# Shaping a minibinder against RsfS

The target is the ribosomal silencing factor RsfS from Chloroflexota.

Target sequence: MNLSPDTRRERRRSLEPAKLAHLIVDLLEEHLAVEIVMLDLREITPLADFFVICTAESNRQTRMLQEIIAEELKKEHNTRPLSTEGEPASGWVLLDYNTVVVHIFSKETRAFYRLEELWKEAPVVLKIQ

Starting binder sequence: MSEEKLTPKEVMKKLVSLYRSKKGSGNKLVFNKEELKELFSEELAEAIFKIYEEAREEVAKSGDPELYGQIFLAYVQIFLEKNQ

Predicted starting complex, target first:
């Protein structure tokens, strides 16, 4: 690492929530997640600044997406989640990055829980089919 | 004048903090009334606990009881907005 002290401090601070959320969206799209939605929760709830919600088409894709996000953010951005919850086989996995929470659903569990309807007051920043 | 009444935002901040402190694997994601009474009035704590039970039952229908936390938090948000 060849960063100066100021650059290092700025990097720790400058992975701002919106940039983190967009980075995750890019990874999801690159790896073929579908129905990607980014919700802005900053004026809605203290739970997070953003949700990123997507659909994986198989349990194996769910596991792959979870691993790719965690590996890329750790390697390239020195960013680790506070926790992960769920199992790929359950059809719902989440990665809690504190300011951004990532939700990876199967088609069936997404339709069942309708999480984004529970947060329907939140502006939709982007939506990718 | 100096009486403290928690706003919906403050209630949610405390609940989110409790939720994140409990997040982990397995059966550790469990709330009880005593923890809630340490944070809130008895009436509010009981209302929140009933919401927790409802969210837990909803998630149990899908087969993964450990993911109820996000549903629980959403339900509490809605409750606070309606019963302010």
């Amino acid at each position: 690492m060849n960063l100066s002290p100021d650059t290092r401090r700025e990097r720790r601070r400058s992975l701002e929530p919106a940039k983190l959320a967009h980075l995750i969206v890019d990874l999801l799209e690159e790896h073929l997640a579908v129905e990607i939605v980014m919700l802005d929760l900053r004026e809605i709830t203290p739970l997070a600044d953003f949700f990123v919600i997507c659909t994986a088409e198989s349990n194996r894709q769910t596991r792959m997406l979870q691993e790719i996000i965690a590996e890329e953010l750790k390697k390239e951005h020195n960013t680790r989640p506070l926790s992960t919850e769920g199992e790929p086989a359950s059809g719902w996995v989440l990665l809690d990055y504190n300011t951004v929470v990532v939700h990876i659903f199967s088609k069936e569990t997404r339709a069942f829980y309708r999480l984004e309807e529970l947060w329907k007051e939140a502006p939709v920043v982007l939506k990718i089919q | 004048m100096s009486e403290e009444k928690l706003t919906p935002k403050e209630v949610m901040k405390k609940l989110v903090s409790l939720y994140r402190s409990k997040k982990g694997s397995g059966n550790k994601l469990v709330f009880n009334k005593e923890e809630l009474k340490e944070l809130f009035s008895e009436e509010l704590a009981e209302a929140i606990f009933k919401i927790y039970e409802e969210a837990r039952e909803e998630v149990a229908k899908s087969g993964d009881p450990e993911l109820y936390g996000q549903i629980f938090l959403a339900y509490v948000q809605i409750f606070l907005e309606k019963n302010q």

All structures here are computed, and the effect of each replacement is inferred from those predictions rather than measured.

## The binder's first and third helices

The first variant is Val16Tyr, in the binder's first helix, where the valine rests against the target's Leu47. The replacement is predicted to impair binding severely, and the complex has no reliable arrangement. A tyrosine ring is probably too large for the space a valine fills beside this target loop. The starting design remains the template, the best design so far.

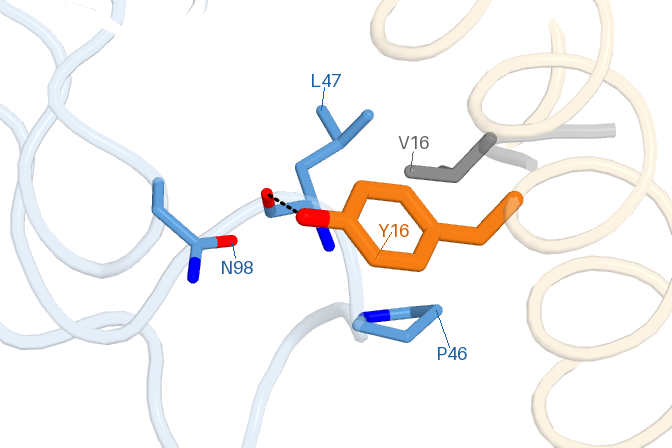
Val16Tyr near the target's Pro46, Leu47 and Asn98, with the old side chain in gray, the new one in orange and target residues in blue. Each close-up shows one of several predicted models, with close polar atoms joined by dashes; the text follows the consensus of the predictions, so the two can differ.

Ser62Gly removes a side chain in the third helix that lies against the target's Phe112 and Tyr113 and hydrogen-bonds to the latter. Predicted binding is essentially unchanged, so the template keeps its serine. Glycine only grazes the two rings, and the binder's Arg20 and Leu67 lose some packing, but its Tyr68 gains hydrogen bonds to the target's Ser90 and the backbone of Trp92. The gains may offset the losses.

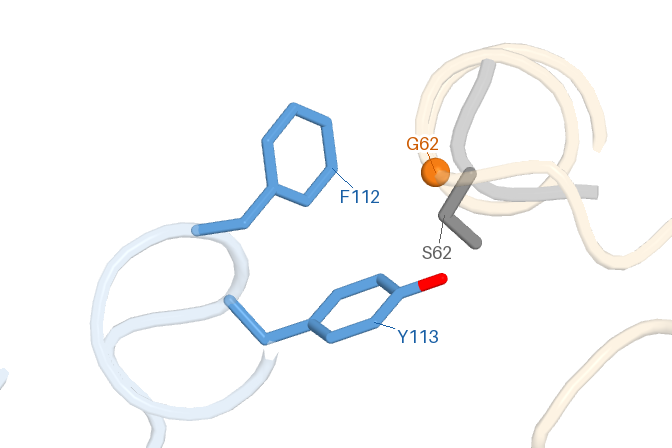
Ser62Gly beside the target's Phe112 and Tyr113.

Lys13Glu reverses the charge of a first-helix residue that sits against the target's Pro46. This too leaves predicted binding about where it was, and it is set aside. Glutamate keeps the proline contact, suggesting that the sign of the charge matters little here.

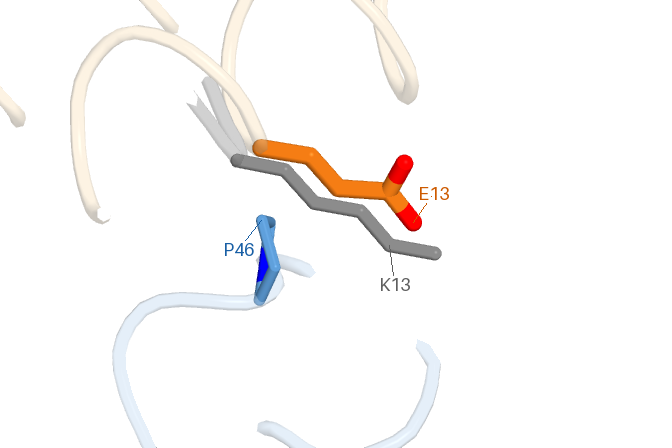
Lys13Glu next to the target's Pro46.

Lys13Leu puts a hydrophobic side chain in place of the same lysine against Pro46. It is predicted to impair binding sharply, with no dependable placement of the binder. Leucine might seem a natural partner for proline, and the contacts do not explain the result. The position may simply favor a polar residue.

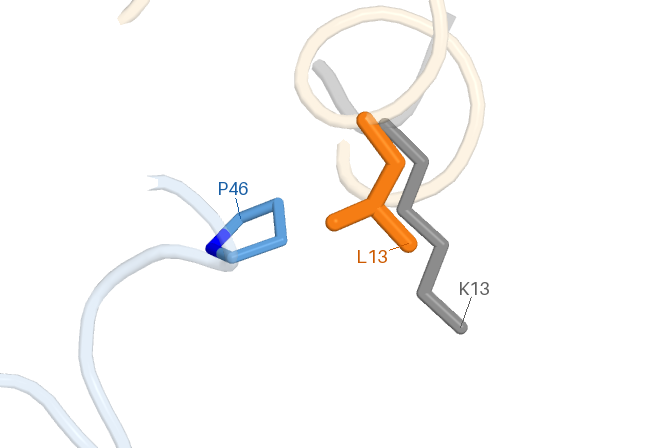
Lys13Leu laid onto the template's pose, beside the target's Pro46.

Arg20Lys keeps a positive charge in the first helix. The arginine forms a salt bridge with the target's Asp96, hydrogen-bonds to the backbones of Leu47 and Asn98, and packs against Asn98. The replacement is predicted to impair binding, and arginine stays. Lysine retains the backbone bonds and adds one to the Asn98 side chain, but loses the salt bridge and the packing. Arginine's broad guanidinium group can probably serve all these partners at once, while lysine's single amino group cannot.

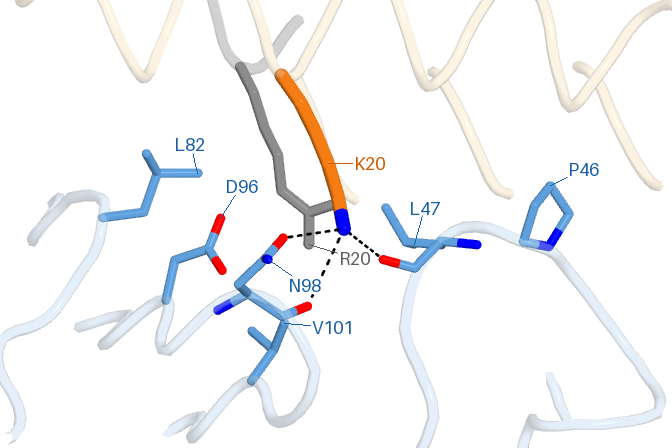
Arg20Lys among the target's Leu47, Asp96 and Asn98.

## Where the fourth helix meets the target's sheet

The next variant combines Lys9Arg, Tyr19Arg, Gln70Arg and Ile71Pro. In the first helix, Lys9 brushes the target's Pro46 and Tyr19 hydrogen-bonds to Glu85. In the fourth, Gln70 lies on the target's Trp92, Leu94 and His103, and Ile71 on Trp92 and Tyr113. Together the replacements are predicted to impair binding greatly, and no credible complex emerges. Proline tends to break helices and arginine suits a largely hydrophobic surface poorly, but no single replacement can be blamed.

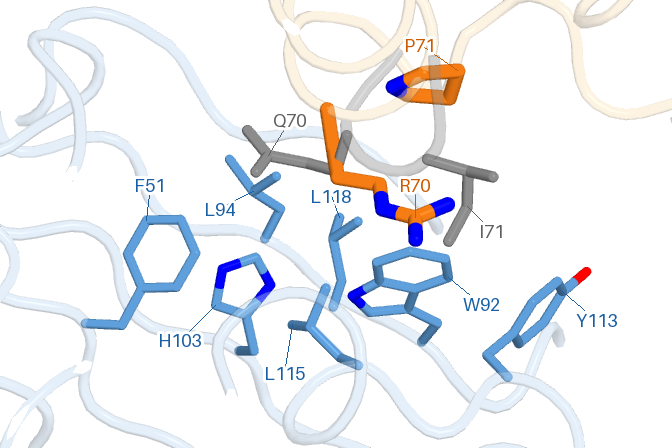
Gln70Arg and Ile71Pro near the target's Trp92, Leu94, His103 and Tyr113.

Gln70Leu changes only the glutamine lying on Trp92, Leu94 and His103. The prediction is a large loss of binding, with the binder's position left uncertain. Although the surface looks suited to leucine, it may need glutamine's slimmer, unbranched stem or its polar tip.

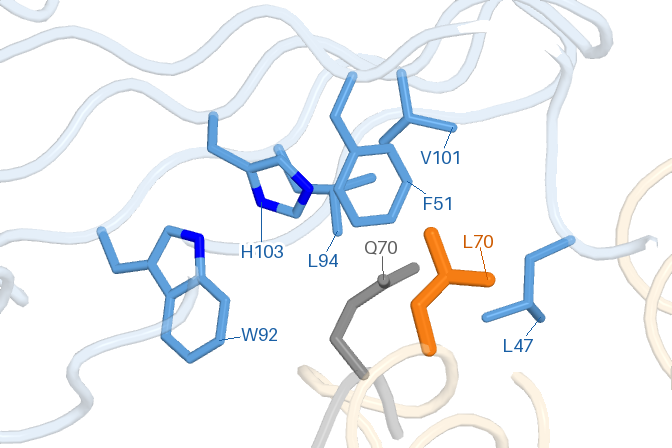
Gln70Leu facing the target's Trp92, Leu94 and His103.

Gln70Phe tries a ring on that same patch, together with Lys22Asn, Lys23Ser and Tyr52Phe. The binder's Lys23 touches the target's Ser83 and forms a salt bridge with Glu85, while Lys22 and Tyr52 have no consistent contact with the target. This set is also predicted to impair binding heavily and yields no trustworthy structure for the complex. The missing salt bridge and the bulkier residue at 70 could each contribute.

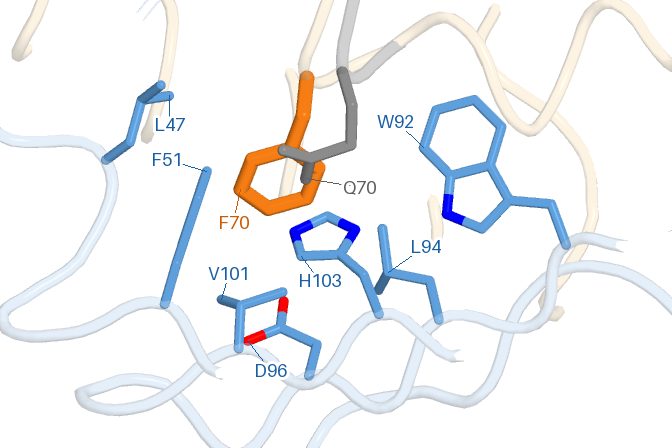
Gln70Phe from the combined variant, with the target's Phe51, Trp92, Leu94 and His103.

Gln70Phe is then tested alone, again replacing the glutamine on Trp92, Leu94 and His103. By itself it is enough to impair predicted binding severely. The ring keeps Leu94 and His103 and reaches the target's Leu47, Phe51 and Val101, but leaves Trp92. Wider hydrophobic contact is therefore no guarantee of a better design. As with leucine, shape or lost polarity may be responsible, and the template retains Gln70.

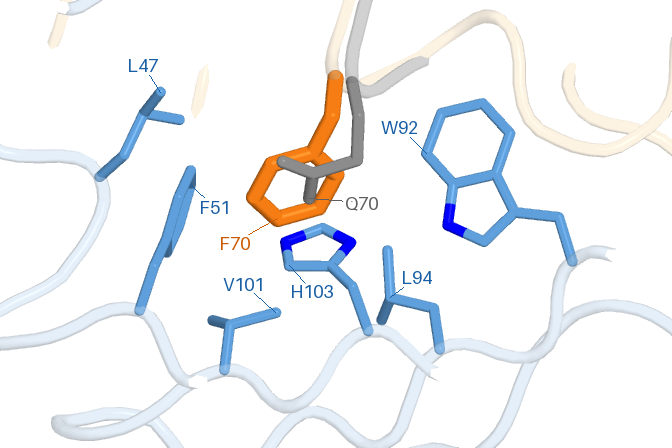
Gln70Phe among the target's Leu47, Phe51, Trp92, Leu94, Val101 and His103.

## The fourth helix and the loop leading into it

Lys50Glu, Val59Ala, Leu67Met and Tyr75Phe come as a group. In the third helix, Lys50 makes no lasting target contact and Val59 leans on the target's Tyr113. Leu67, in the loop that follows, covers the target's Glu85, Gly86, Trp92 and Leu94, and Tyr75 in the fourth helix meets Leu118. The combination is predicted to impair binding strongly, leaving the docking unresolved. Shrinking Val59 might loosen the packing on Tyr113, but the effects cannot be separated.

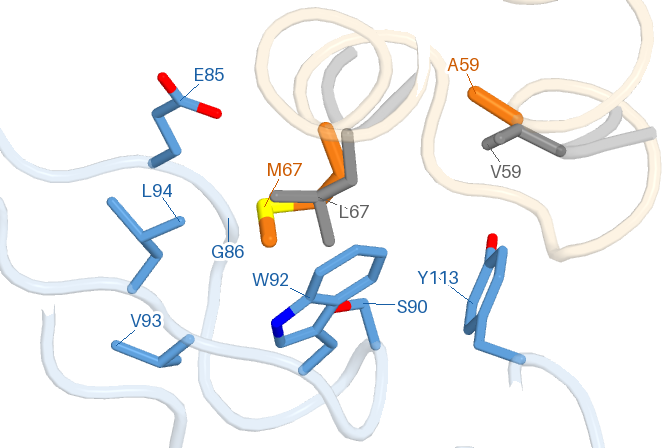
Leu67Met and Val59Ala near the target's Glu85, Gly86, Trp92, Leu94 and Tyr113.

Tyr75His gives a smaller, more polar ring to the residue against the target's Leu118. It is predicted to improve binding, and this variant becomes the template. Histidine hardly reaches Leu118, while the binder's Ile78 now packs against it. The smaller ring may let the helix settle more comfortably, although the Ile78 contact also appears with Lys13Glu, which brings no gain, so it is not a full explanation.

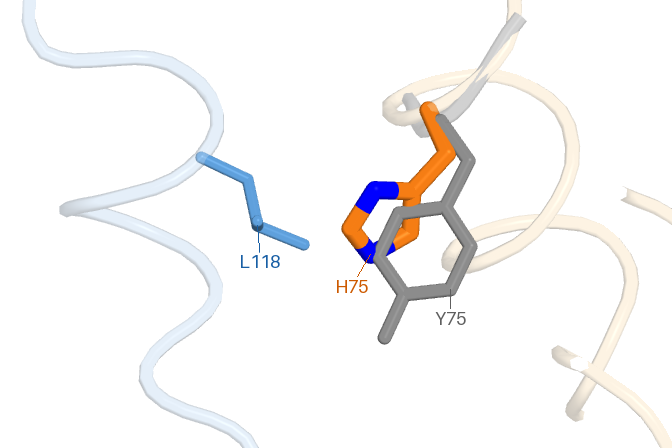
Tyr75His beside the target's Leu118.

On this template, Lys13Glu and Ser62Gly return alongside two loop replacements, Asp64Asn and Leu67Asn. Lys13 touches the target's Pro46, Ser62 hydrogen-bonds to Tyr113, Asp64 rests on Ser90, and Leu67 spans Glu85, Gly86, Trp92 and Leu94. The variant is predicted to improve binding, and all four replacements are carried forward.

Glu13 stays on Pro46, and Gly62 gives up the bond to Tyr113. Asn64 now hydrogen-bonds to Tyr113 and to the side chain and backbone of Ser90, and also packs against Trp92. Asn67 leaves Leu94 but bonds to the backbones of Gly86 and Trp92. Elsewhere, the binder's Arg20 gains packing on the target's Leu47 and Leu82, and its Ile71 on Leu118. An asparagine amide can both donate and accept hydrogen bonds, which suits exposed backbone. Since the replacements at 13 and 62 were neutral alone, the asparagines are plausible contributors, but neither is tested in isolation.

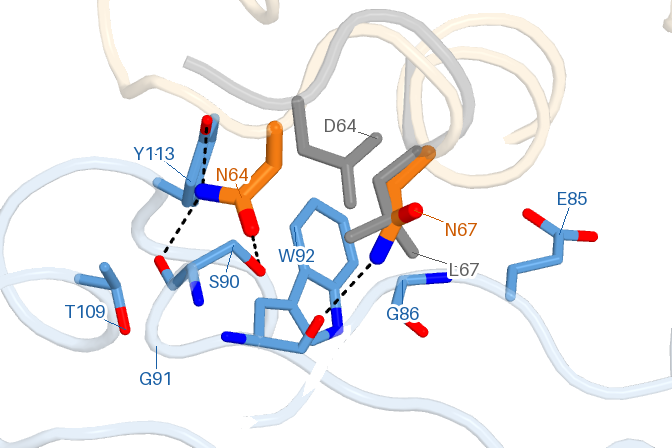
Asp64Asn and Leu67Asn with the target's Glu85, Gly86, Ser90, Trp92 and Tyr113.

## Around the target's Pro46 and Glu85

Glu13Ser shortens the binder side chain lying against the target's Pro46. It has no appreciable effect on predicted binding, and glutamate stays. Serine only skims the proline, so this contact seems dispensable. Lysine, glutamate and serine are all tolerated, consistent with a preference for polar residues over leucine.

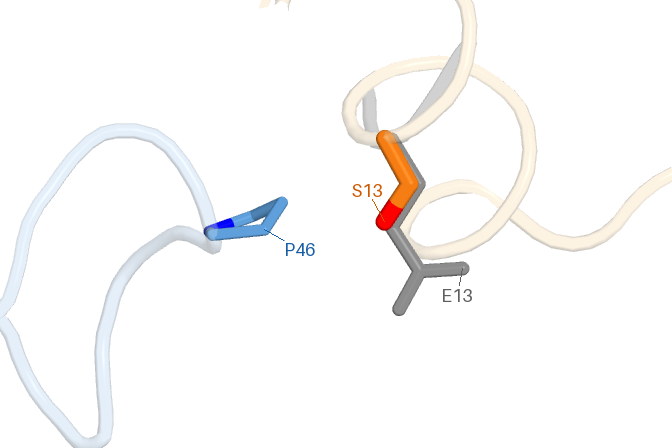
Glu13Ser next to the target's Pro46.

Asn67Val replaces the loop asparagine that packs against the target's Glu85 and Trp92 and bonds to the backbones of Gly86 and Trp92. Predicted binding is badly impaired, and the binder finds no well-defined position. Valine's side chain cannot make those hydrogen bonds. Earlier templates managed with leucine, however, so valine's branching close to the backbone may also fit this loop poorly.

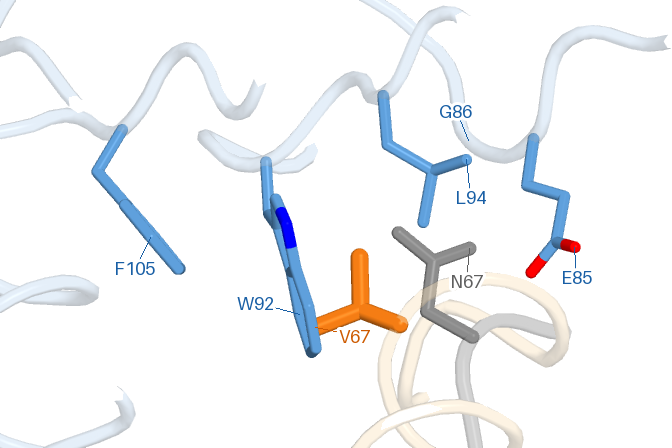
Asn67Val laid onto the template's pose, near the target's Glu85, Gly86 and Trp92.

Lys23Arg exchanges the first-helix lysine that forms a salt bridge with the target's Glu85. The prediction shows no real change in binding, and lysine is kept. Arginine preserves both the salt bridge and the packing. Unlike position 20, this site appears satisfied by either positive side chain.

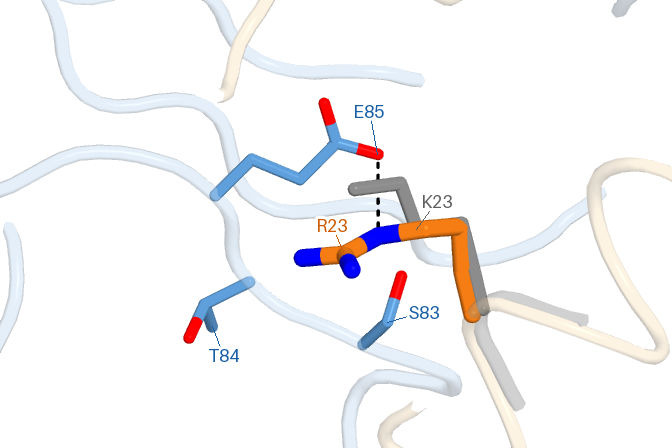
Lys23Arg beside the target's Ser83, Thr84 and Glu85.

Glu66Asp trims a binder loop residue that lightly touches the target's Glu85 and Gly86. This replacement is predicted to be neutral as well and is not adopted. Aspartate remains in faint contact with Glu85, so there was probably little to lose.

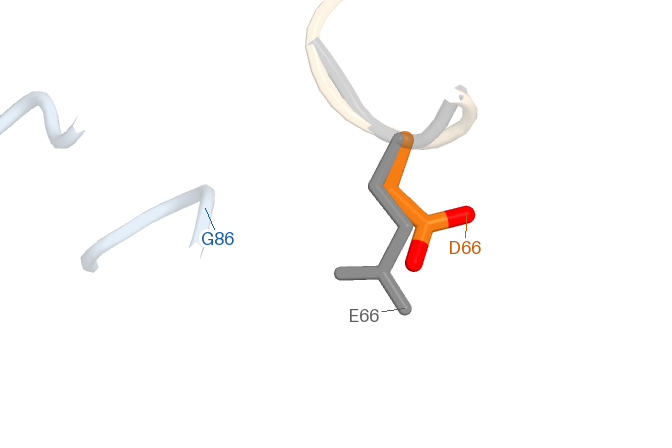
Glu66Asp near the target's Gly86.

## The interface as a whole

The best design carries Lys13Glu, Ser62Gly, Asp64Asn, Leu67Asn and Tyr75His. It is predicted to bind far better than the starting design, with a well-defined interface.

Final binder sequence: MSEEKLTPKEVMEKLVSLYRSKKGSGNKLVFNKEELKELFSEELAEAIFKIYEEAREEVAKGGNPENYGQIFLAHVQIFLEKNQ

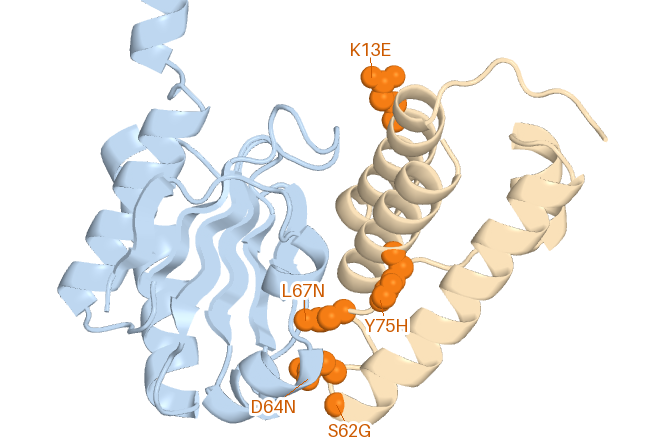
The final complex, with the target in pale blue, the binder in pale orange and side chains that differ from the start as orange spheres.

In the binder's first helix, the predictions favor a compact hydrophobic residue at 16 against the target's Leu47, arginine at 20 to reach Asp96 and the nearby backbone, and a positive side chain at 23 facing Glu85. Position 13 accepts varied polar residues. In the loop, they favor asparagines at 64 and 67, adopted together, which hydrogen-bond to the target's Gly86, Ser90, Trp92 and Tyr113.

In the fourth helix, they favor glutamine at 70 over the target's sheet and histidine rather than tyrosine at 75. Ile71, Leu73, Ala74 and Ile78 supply hydrophobic packing on the target's Leu47, Trp92, Leu118 and Trp119, while Gln77 bonds to Thr45 and the backbone of Ile44, though none of these binder residues is varied alone.

The replacements to avoid, by these predictions, are tyrosine at 16, leucine at 13, lysine at 20, valine at 67, and leucine or phenylalanine at 70. Even beside hydrophobic target residues, a well-fitted polar side chain is often favored over a greasier one.